The target is a bacterial DUF2914 domain-containing protein, or possibly one domain of it: MRPGKKTILVQAVMCEGVQNYSPVNPAVVFSIDSGSGKISCFTAFDPVAKKMFILHNWFHQGRIVTRKKLSLKPPKWSTFSSIQLREMDKGPWSIEISDPRGKIFKTLRFSITD

The starting design is a 67-residue minibinder: GKKVRRKKNFEFSEKELFAFLSQFNKKAAKKFIKYLKKKKAYDKKGGIFRITAKQMMKFQDFLDAEQ

The predicted pose of the binder on its target:
């Protein structure tokens, strides 16, 4: 494929983790036991037109928690970010997947429950 | 063992399911419930939806349609 003008998001999921560049147990709802645990946002782009950055912007109940800056490289690229969740982090979450200029590729929504 | 795990299975009354999904998007929730009824994930006698993690993942498609 010739490098084009567009970088295209082809997969975006929340998951328990990432192994061998693949999401493990993707879902929309996750439970949390007492203590803390990790959750991941996996994104894959195909094609990637040129070397660039993207952001995973993590929101809890509509408020920004963290922004994770991630590199993409041609011709296609998968990447992920993770956060540690605690008991206080239950409820609705969203991830904005964006470029550095603020253009949104997609917003994922998920929930953390008991 | 893992502290954060996907919920594999769900059991909701229609009211409970609507309330849960409406936290994200009310229109998407209505459409998804209609979809689940067509897919027979709904036990009419008991008024209960029994939903797998895979079926719940389909809700993201309904959310995408409402962006």
């Amino acid at each position: 494929m010739r490098p084009g003008k567009k970088t295209i998001l082809v997969q975006a999921v929340m998951c328990e983790g990432v192994q061998n560049y693949s999401p493990v147990n993707p879902a929309v709802v996750f439970s949390i036991d007492s203590g803390s645990g990790k959750i991941s946002c996996f994104t894959a782009f195909d094609p990637v037109a040129k070397k660039m950055f993207i952001l995973h912007n993590w929101f809890h109940q509509g408020r920004i928690v963290t922004r994770k800056k991630l590199s993409l490289k041609p011709p296609k690229w998968s990447t992920f970010s993770s956060i540690q969740l605690r008991e206080m982090d239950k409820g609705p979450w969203s991830i904005e997947i964006s470029d550095p200029r603020g253009k949104i590729f997609k917003t994922l929504r998920f929930s953390i429950t008991d | 063992g893992k502290k954060v795990r996907r919920k594999k299975n769900f059991e909701f009354s229609e009211k409970e399911l609507f309330a849960f999904l409406s936290q994200f998007n009310k229109k998407a929730a209505k459409k998804f419930i209609k979809y689940l009824k067509k897919k027979k994930a709904y036990d009419k006698k008991g008024g209960i939806f029994r939903i797998t993690a895979k079926q719940m993942m389909k809700f993201q498609d309904f959310l995408d349609a409402e962006q």

The site is built mostly from strands and their adjoining loops. The binder's first strand pairs with the target's backbone around Val29 and Ser31, while two of its helices lie against a surface that includes the target's Pro92 and Lys106 through Ser111. Every structure and outcome here is a computed prediction, with no lab measurement behind it. Each step makes substitutions in the working design, the best binder so far, and is compared with it.

Q: The binder's Lys7 pairs with the target's Val29 backbone and touches Phe30 and Ser31, while Asp64 forms a salt bridge with the target's Lys106. Would p.Lys7Phe/p.Asp64Thr hurt binding?

A: Yes, it's predicted to hurt badly. The variant finds no reliable placement on the target. Losing the salt bridge may contribute, but this step cannot separate the substitutions. The starting design stays.

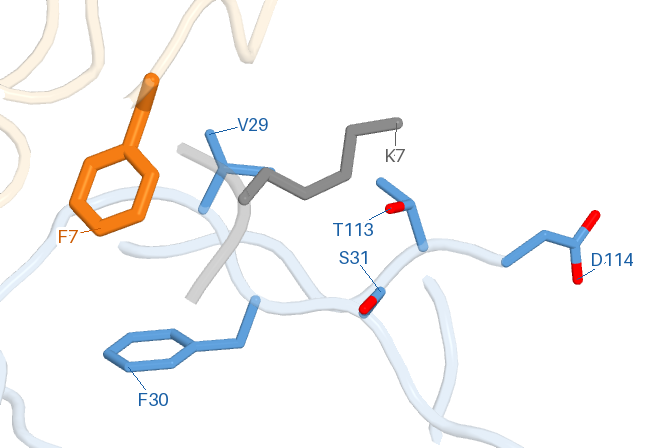
The p.Lys7Phe substitution, laid onto the earlier design's pose near Val29, Phe30 and Ser31, with the old side chain gray, the new one orange and target residues blue. Only one of the repeated predictions is pictured each time, with dashes for its possible hydrogen bonds; the text goes by what most predictions agree on, which may be fewer bonds.

Q: Val4, in the binder's first strand, rests against the target's Phe30, Ile32 and Gly37. What would you anticipate from p.Val4Ile?

A: Essentially no change in predicted binding. Isoleucine keeps those contacts and reaches the target's Leu85, while the binder's Lys7 slips off Ser31. The extra carbon seems to fit without adding much, and valine stays.

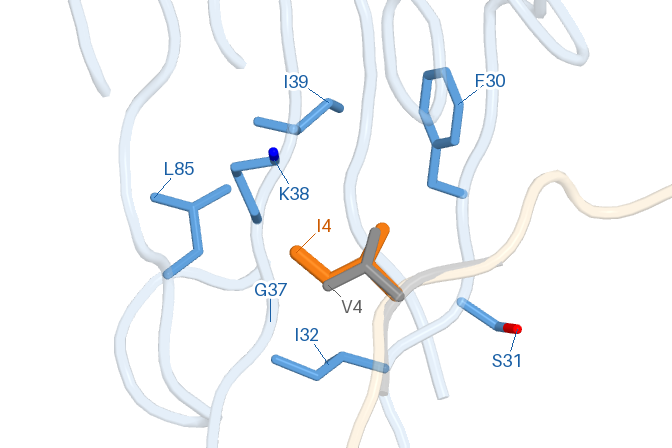
The p.Val4Ile substitution beside the target's Phe30, Ile32, Gly37 and Leu85.

Q: The binder's Arg6 makes a backbone hydrogen bond to the target's Glu16 and touches Asn25, Ala27 and Phe30. Leu63 leans on the target's Arg109. With p.Arg6Ala/p.Leu63Ala, would the complex be more or less stable?

A: More stable, by prediction. Ala6 keeps the backbone bond and lies against Glu16, Asn25 and Phe30. Ala63 still touches Arg109, which gains a salt bridge with the binder's Asp64. Smaller side chains may let the surfaces settle together, though neither substitution can take the credit alone. Both enter the working design.

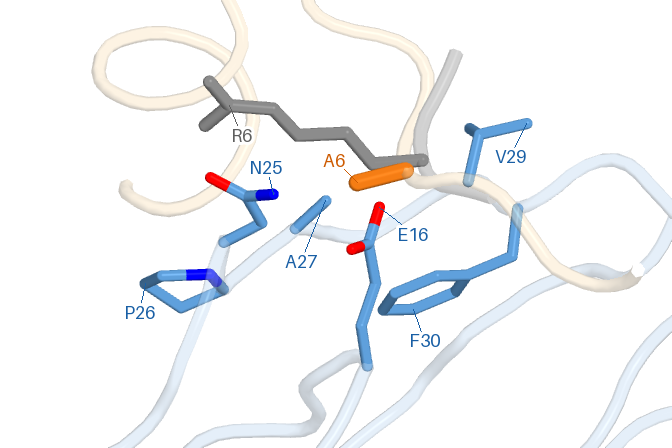
The p.Arg6Ala substitution near the target's Glu16, Asn25 and Phe30.

Q: Gln60, in the binder's third helix, touches the target's Leu108 and Arg109 and hydrogen-bonds to the Arg109 backbone. Is the p.Gln60Asn variant worse at binding than the working design?

A: No, it's predicted to be better. Asn60 keeps the Leu108 contact and the hydrogen bond, and adds another from its own backbone to Arg109. The binder's Ala53 also reaches the target's Ala27. An amide one carbon shorter probably lets the helix sit closer, and it is carried forward.

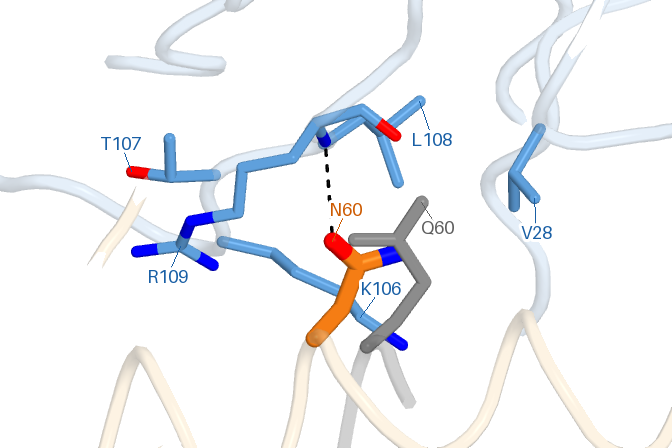
The p.Gln60Asn substitution beside the target's Leu108 and Arg109.

Q: Phe20, in the binder's first helix, sits against the target's Val29 and Ser111. Would p.Phe20Met disrupt binding?

A: Yes, predicted binding weakens. Methionine only grazes those two residues, suggesting that a slim, flexible chain cannot fill the space as the ring does. Phenylalanine stays.

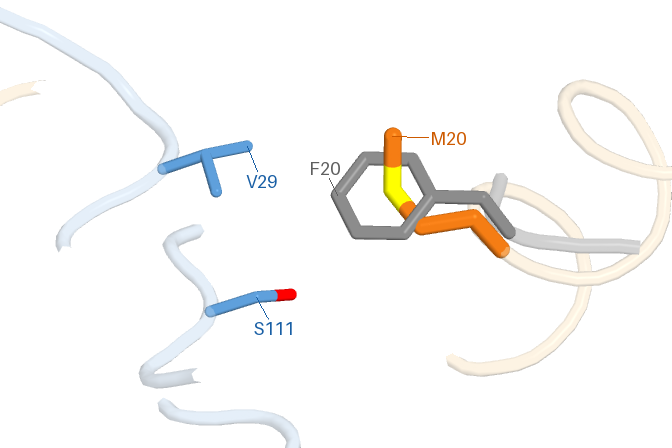
The p.Phe20Met substitution near the target's Val29 and Ser111.

Q: The binder's Lys3 and Lys7 pair with the target's backbone at Asp33 and Val29. Phe20 covers the target's Val29 and Ser111, and Phe24 meets Pro92, Arg109 and Phe110. Would p.Lys3Asn/p.Lys7Leu/p.Phe20His/p.Phe24Asp hurt how the binder sticks?

A: Yes, severely, according to the prediction, which yields no trustworthy arrangement of the complex. Putting polar groups in place of both phenylalanines is a plausible cause, but the blame cannot be assigned. All four are dropped.

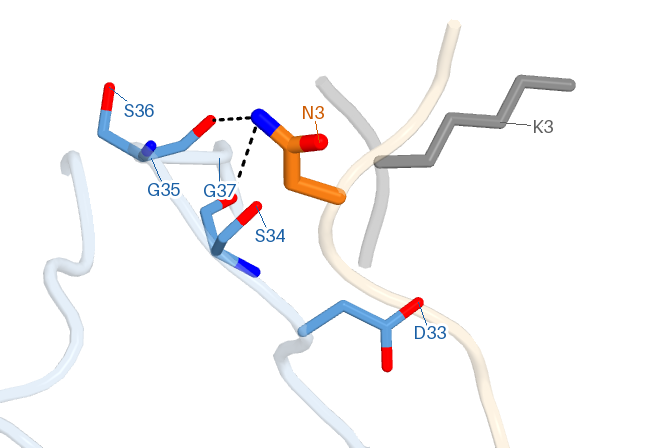
The p.Lys3Asn substitution near the target's Asp33 and Ser36.

Q: In the working design, Val4 now touches the target's Phe30 and Gly37. What would you expect from p.Val4Ile in this setting?

A: About the same predicted binding. Isoleucine touches the same two residues, so its added bulk apparently finds nothing new to hold. Valine is kept.

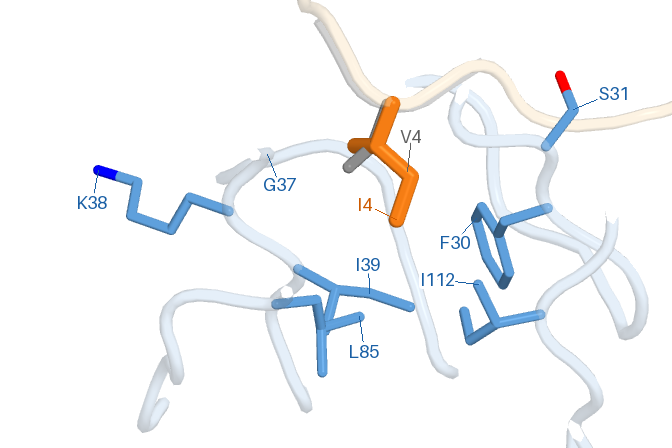
The p.Val4Ile substitution beside the target's Phe30 and Gly37.

Q: The binder's Phe24 lies against the target's Pro92, Arg109 and Phe110, and Asp64 pairs with the charge of Arg109. Would p.Phe24Arg/p.Asp64His make the complex more or less stable?

A: Far less stable, as modelled, with no dependable binding position. One substitution puts a positive charge near Arg109 and the other removes its negative partner. Either could be costly, and neither is kept.

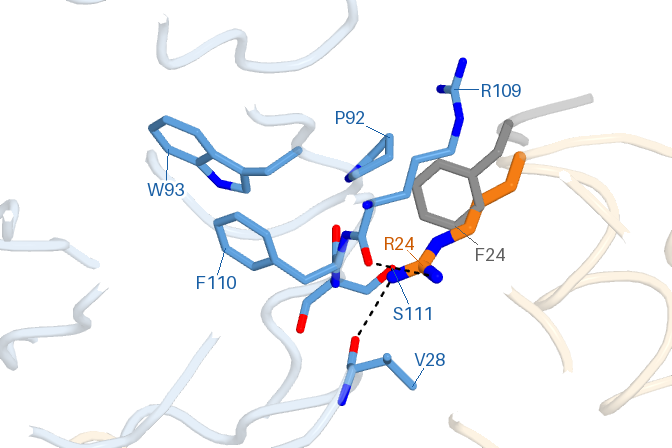
The p.Phe24Arg substitution near the target's Pro92, Arg109 and Phe110.

Q: Phe59, in the binder's third helix, only brushes the target's Arg109. Does p.Phe59Trp bind worse than the working design?

A: Yes, much worse, in the prediction. Tryptophan hardly touches Arg109 either, so its own contacts don't explain the drop. The binder's Phe24 loses the target's Phe110, hinting that the larger ring may disturb how the helices fit together. Phe59 remains.

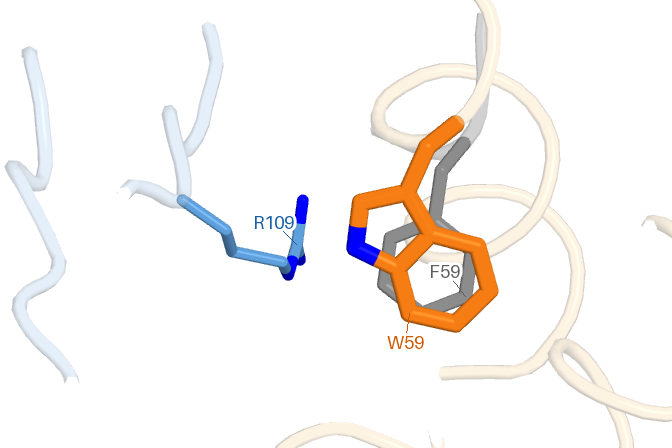
The p.Phe59Trp substitution near the target's Arg109.

Q: The ring of the binder's Phe24 spans the target's Pro92, Arg109 and Phe110. Would p.Phe24Leu disrupt binding?

A: Yes, the predicted loss is large. Leucine touches Pro92 and Arg109 but misses Phe110, and the binder's Asn60 loses the bond from its backbone to Arg109. Being hydrophobic seems insufficient here without the reach and flat face of the ring. Phe24 is retained.

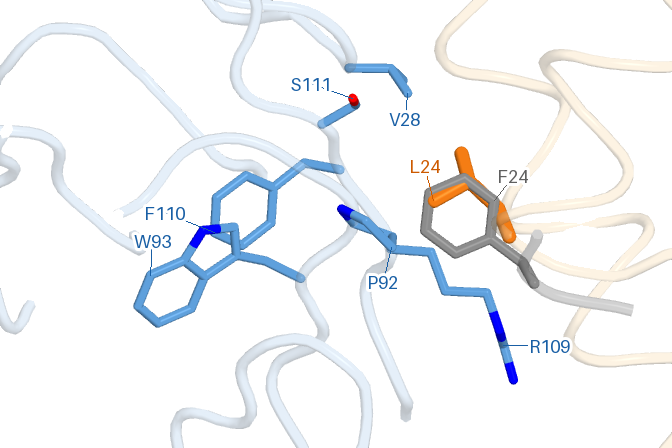
The p.Phe24Leu substitution beside the target's Pro92, Arg109 and Phe110.

Q: Lys8, in a binder loop, touches and hydrogen-bonds to the target's Asn25. Would p.Lys8Glu hurt binding?

A: No, there is likely no real effect on predicted binding. Glutamate loses the hydrogen bond and scarcely meets Asn25, so that contact probably contributes little. Lys8 stays.

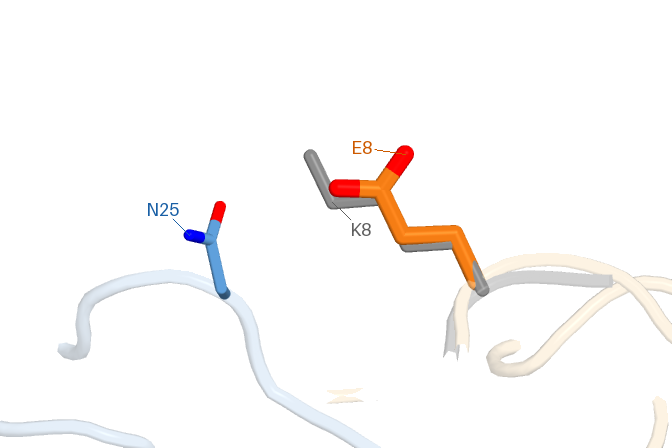
The p.Lys8Glu substitution near the target's Asn25.

Q: The binder's Asn60 rests on the target's Leu108 and hydrogen-bonds with Arg109. If you tried p.Asn60Glu, what would you anticipate?

A: A steep decline in predicted binding. Glutamate gains a salt bridge with Arg109 and still bonds to that residue's backbone, but the bond from its own backbone disappears. So do the binder's Ala53 contact with Ala27 and its Asp61 salt bridge with Lys106. The longer, charged chain may push the helix out of place. Asn60 stays.

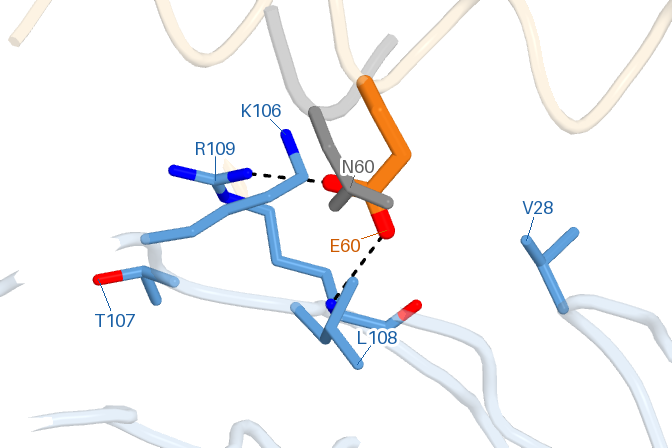
The p.Asn60Glu substitution beside the target's Leu108 and Arg109.

Q: The binder's Val4 touches the target's Phe30 and Gly37, Lys7 pairs with and rests on Val29, and Phe12 and Lys39 make no lasting target contact. Would p.Val4Ile/p.Lys7Phe/p.Phe12Met/p.Lys39Gln leave the complex more or less stable?

A: More stable, the prediction says, and all four join the working design. Ile4 meets the target's Glu16, Phe30, Lys38 and Ile39. Phe7 keeps the backbone pairing and spreads over Val29, Phe30, Ser31 and Thr113, while Met12 and Gln39 remain off the interface. Broader packing along the strand may explain the gain, though no substitution is isolated. Phe7's presence here also casts suspicion on p.Asp64Thr in the first step, albeit in a different background.

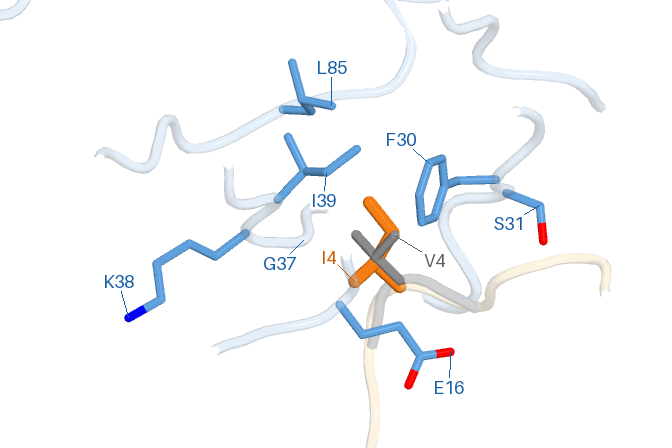
The p.Val4Ile substitution among the target's Glu16, Phe30, Lys38 and Ile39.

Q: The binder's Ala6 makes a backbone bond to the target's Glu16, Phe7 covers Val29 through Ser31 and Thr113, Lys8 bonds to Asn25, and Asp61 forms a salt bridge with Lys106. Is p.Ala6Val/p.Phe7His/p.Lys8Arg/p.Asp61Ser worse at binding?

A: Yes, it's predicted to be worse. His7 keeps most of the ring's contacts and hydrogen-bonds to Ser31, but Val6 loses the Glu16 bond, Arg8 hardly reaches Asn25, and Ser61 leaves the interface. These losses may add up, though their shares are unknown. The working design is unchanged.

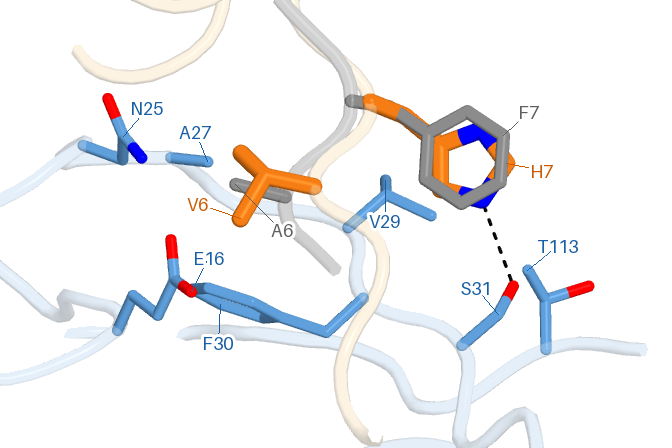
The p.Phe7His and p.Ala6Val substitutions near the target's Glu16, Asn25, Val29, Phe30 and Ser31.

Q: The binder's Asn60 still touches the target's Leu108 and hydrogen-bonds with Arg109. Would p.Asn60Ile disrupt binding?

A: Yes, predicted binding falls sharply. Isoleucine lies against both residues but makes no hydrogen bond. It probably covers a backbone polar group without offering it a partner. Asparagine is kept.

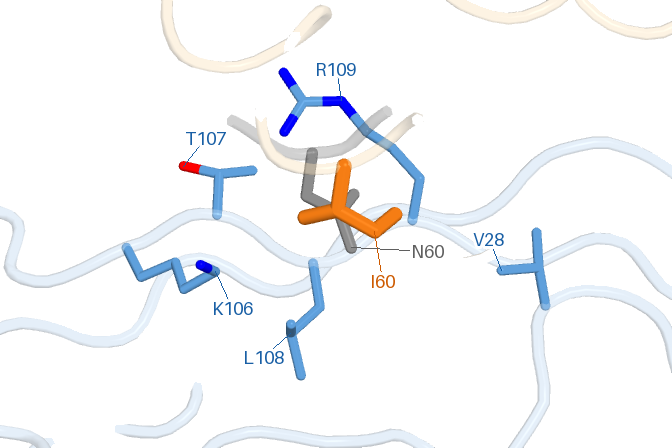
The p.Asn60Ile substitution beside the target's Leu108 and Arg109.

Q: The binder's Gln23 touches the target's Pro92, and Phe24 touches Pro92, Arg109 and Phe110. Would p.Gln23Pro/p.Phe24Met hurt binding?

A: Yes, it's predicted to hurt a great deal. Pro23 only skims Pro92, and Met24 holds just Arg109. Proline may distort the helix, and losing the ring was already costly with leucine, so both could contribute. Neither is adopted.

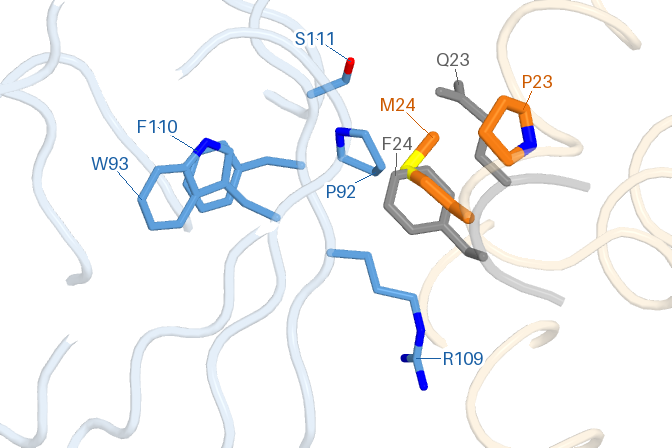
The p.Gln23Pro and p.Phe24Met substitutions near the target's Pro92, Arg109 and Phe110.

The best design overall carries p.Val4Ile/p.Arg6Ala/p.Lys7Phe/p.Phe12Met/p.Lys39Gln/p.Gln60Asn/p.Leu63Ala. It has a confidently modelled interface and is predicted to bind far better than the starting design: GKKIRAFKNFEMSEKELFAFLSQFNKKAAKKFIKYLKKQKAYDKKGGIFRITAKQMMKFNDFADAEQ

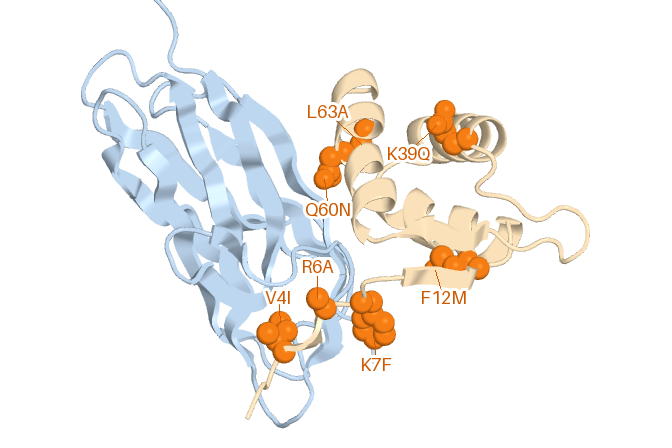
The final complex, with the target pale blue, the binder pale orange and side chains that differ from the start as orange spheres.

For this target, the predictions favor a binder strand that pairs with the target's backbone at Val29, Ser31 and Asp33. Valine or isoleucine suits binder position 4. Alanine at 6 and phenylalanine at 7 also fit, though each arrived with other substitutions, and position 8 tolerates a charge reversal.

On the helices, the predictions favor phenylalanine at binder position 20, over the target's Val29 and Ser111, and especially at 24, against Pro92, Arg109 and Phe110. Position 60 does best with asparagine, a short amide that can hydrogen-bond to the target's Arg109 backbone. Aspartates at 61 and 64 complement the target's Lys106 and Arg109, though neither was tested alone. The changes to avoid are replacing either of those two rings, enlarging the binder's Phe59 to tryptophan, and putting glutamate or isoleucine at 60, where even a new salt bridge does not make up for losing the asparagine.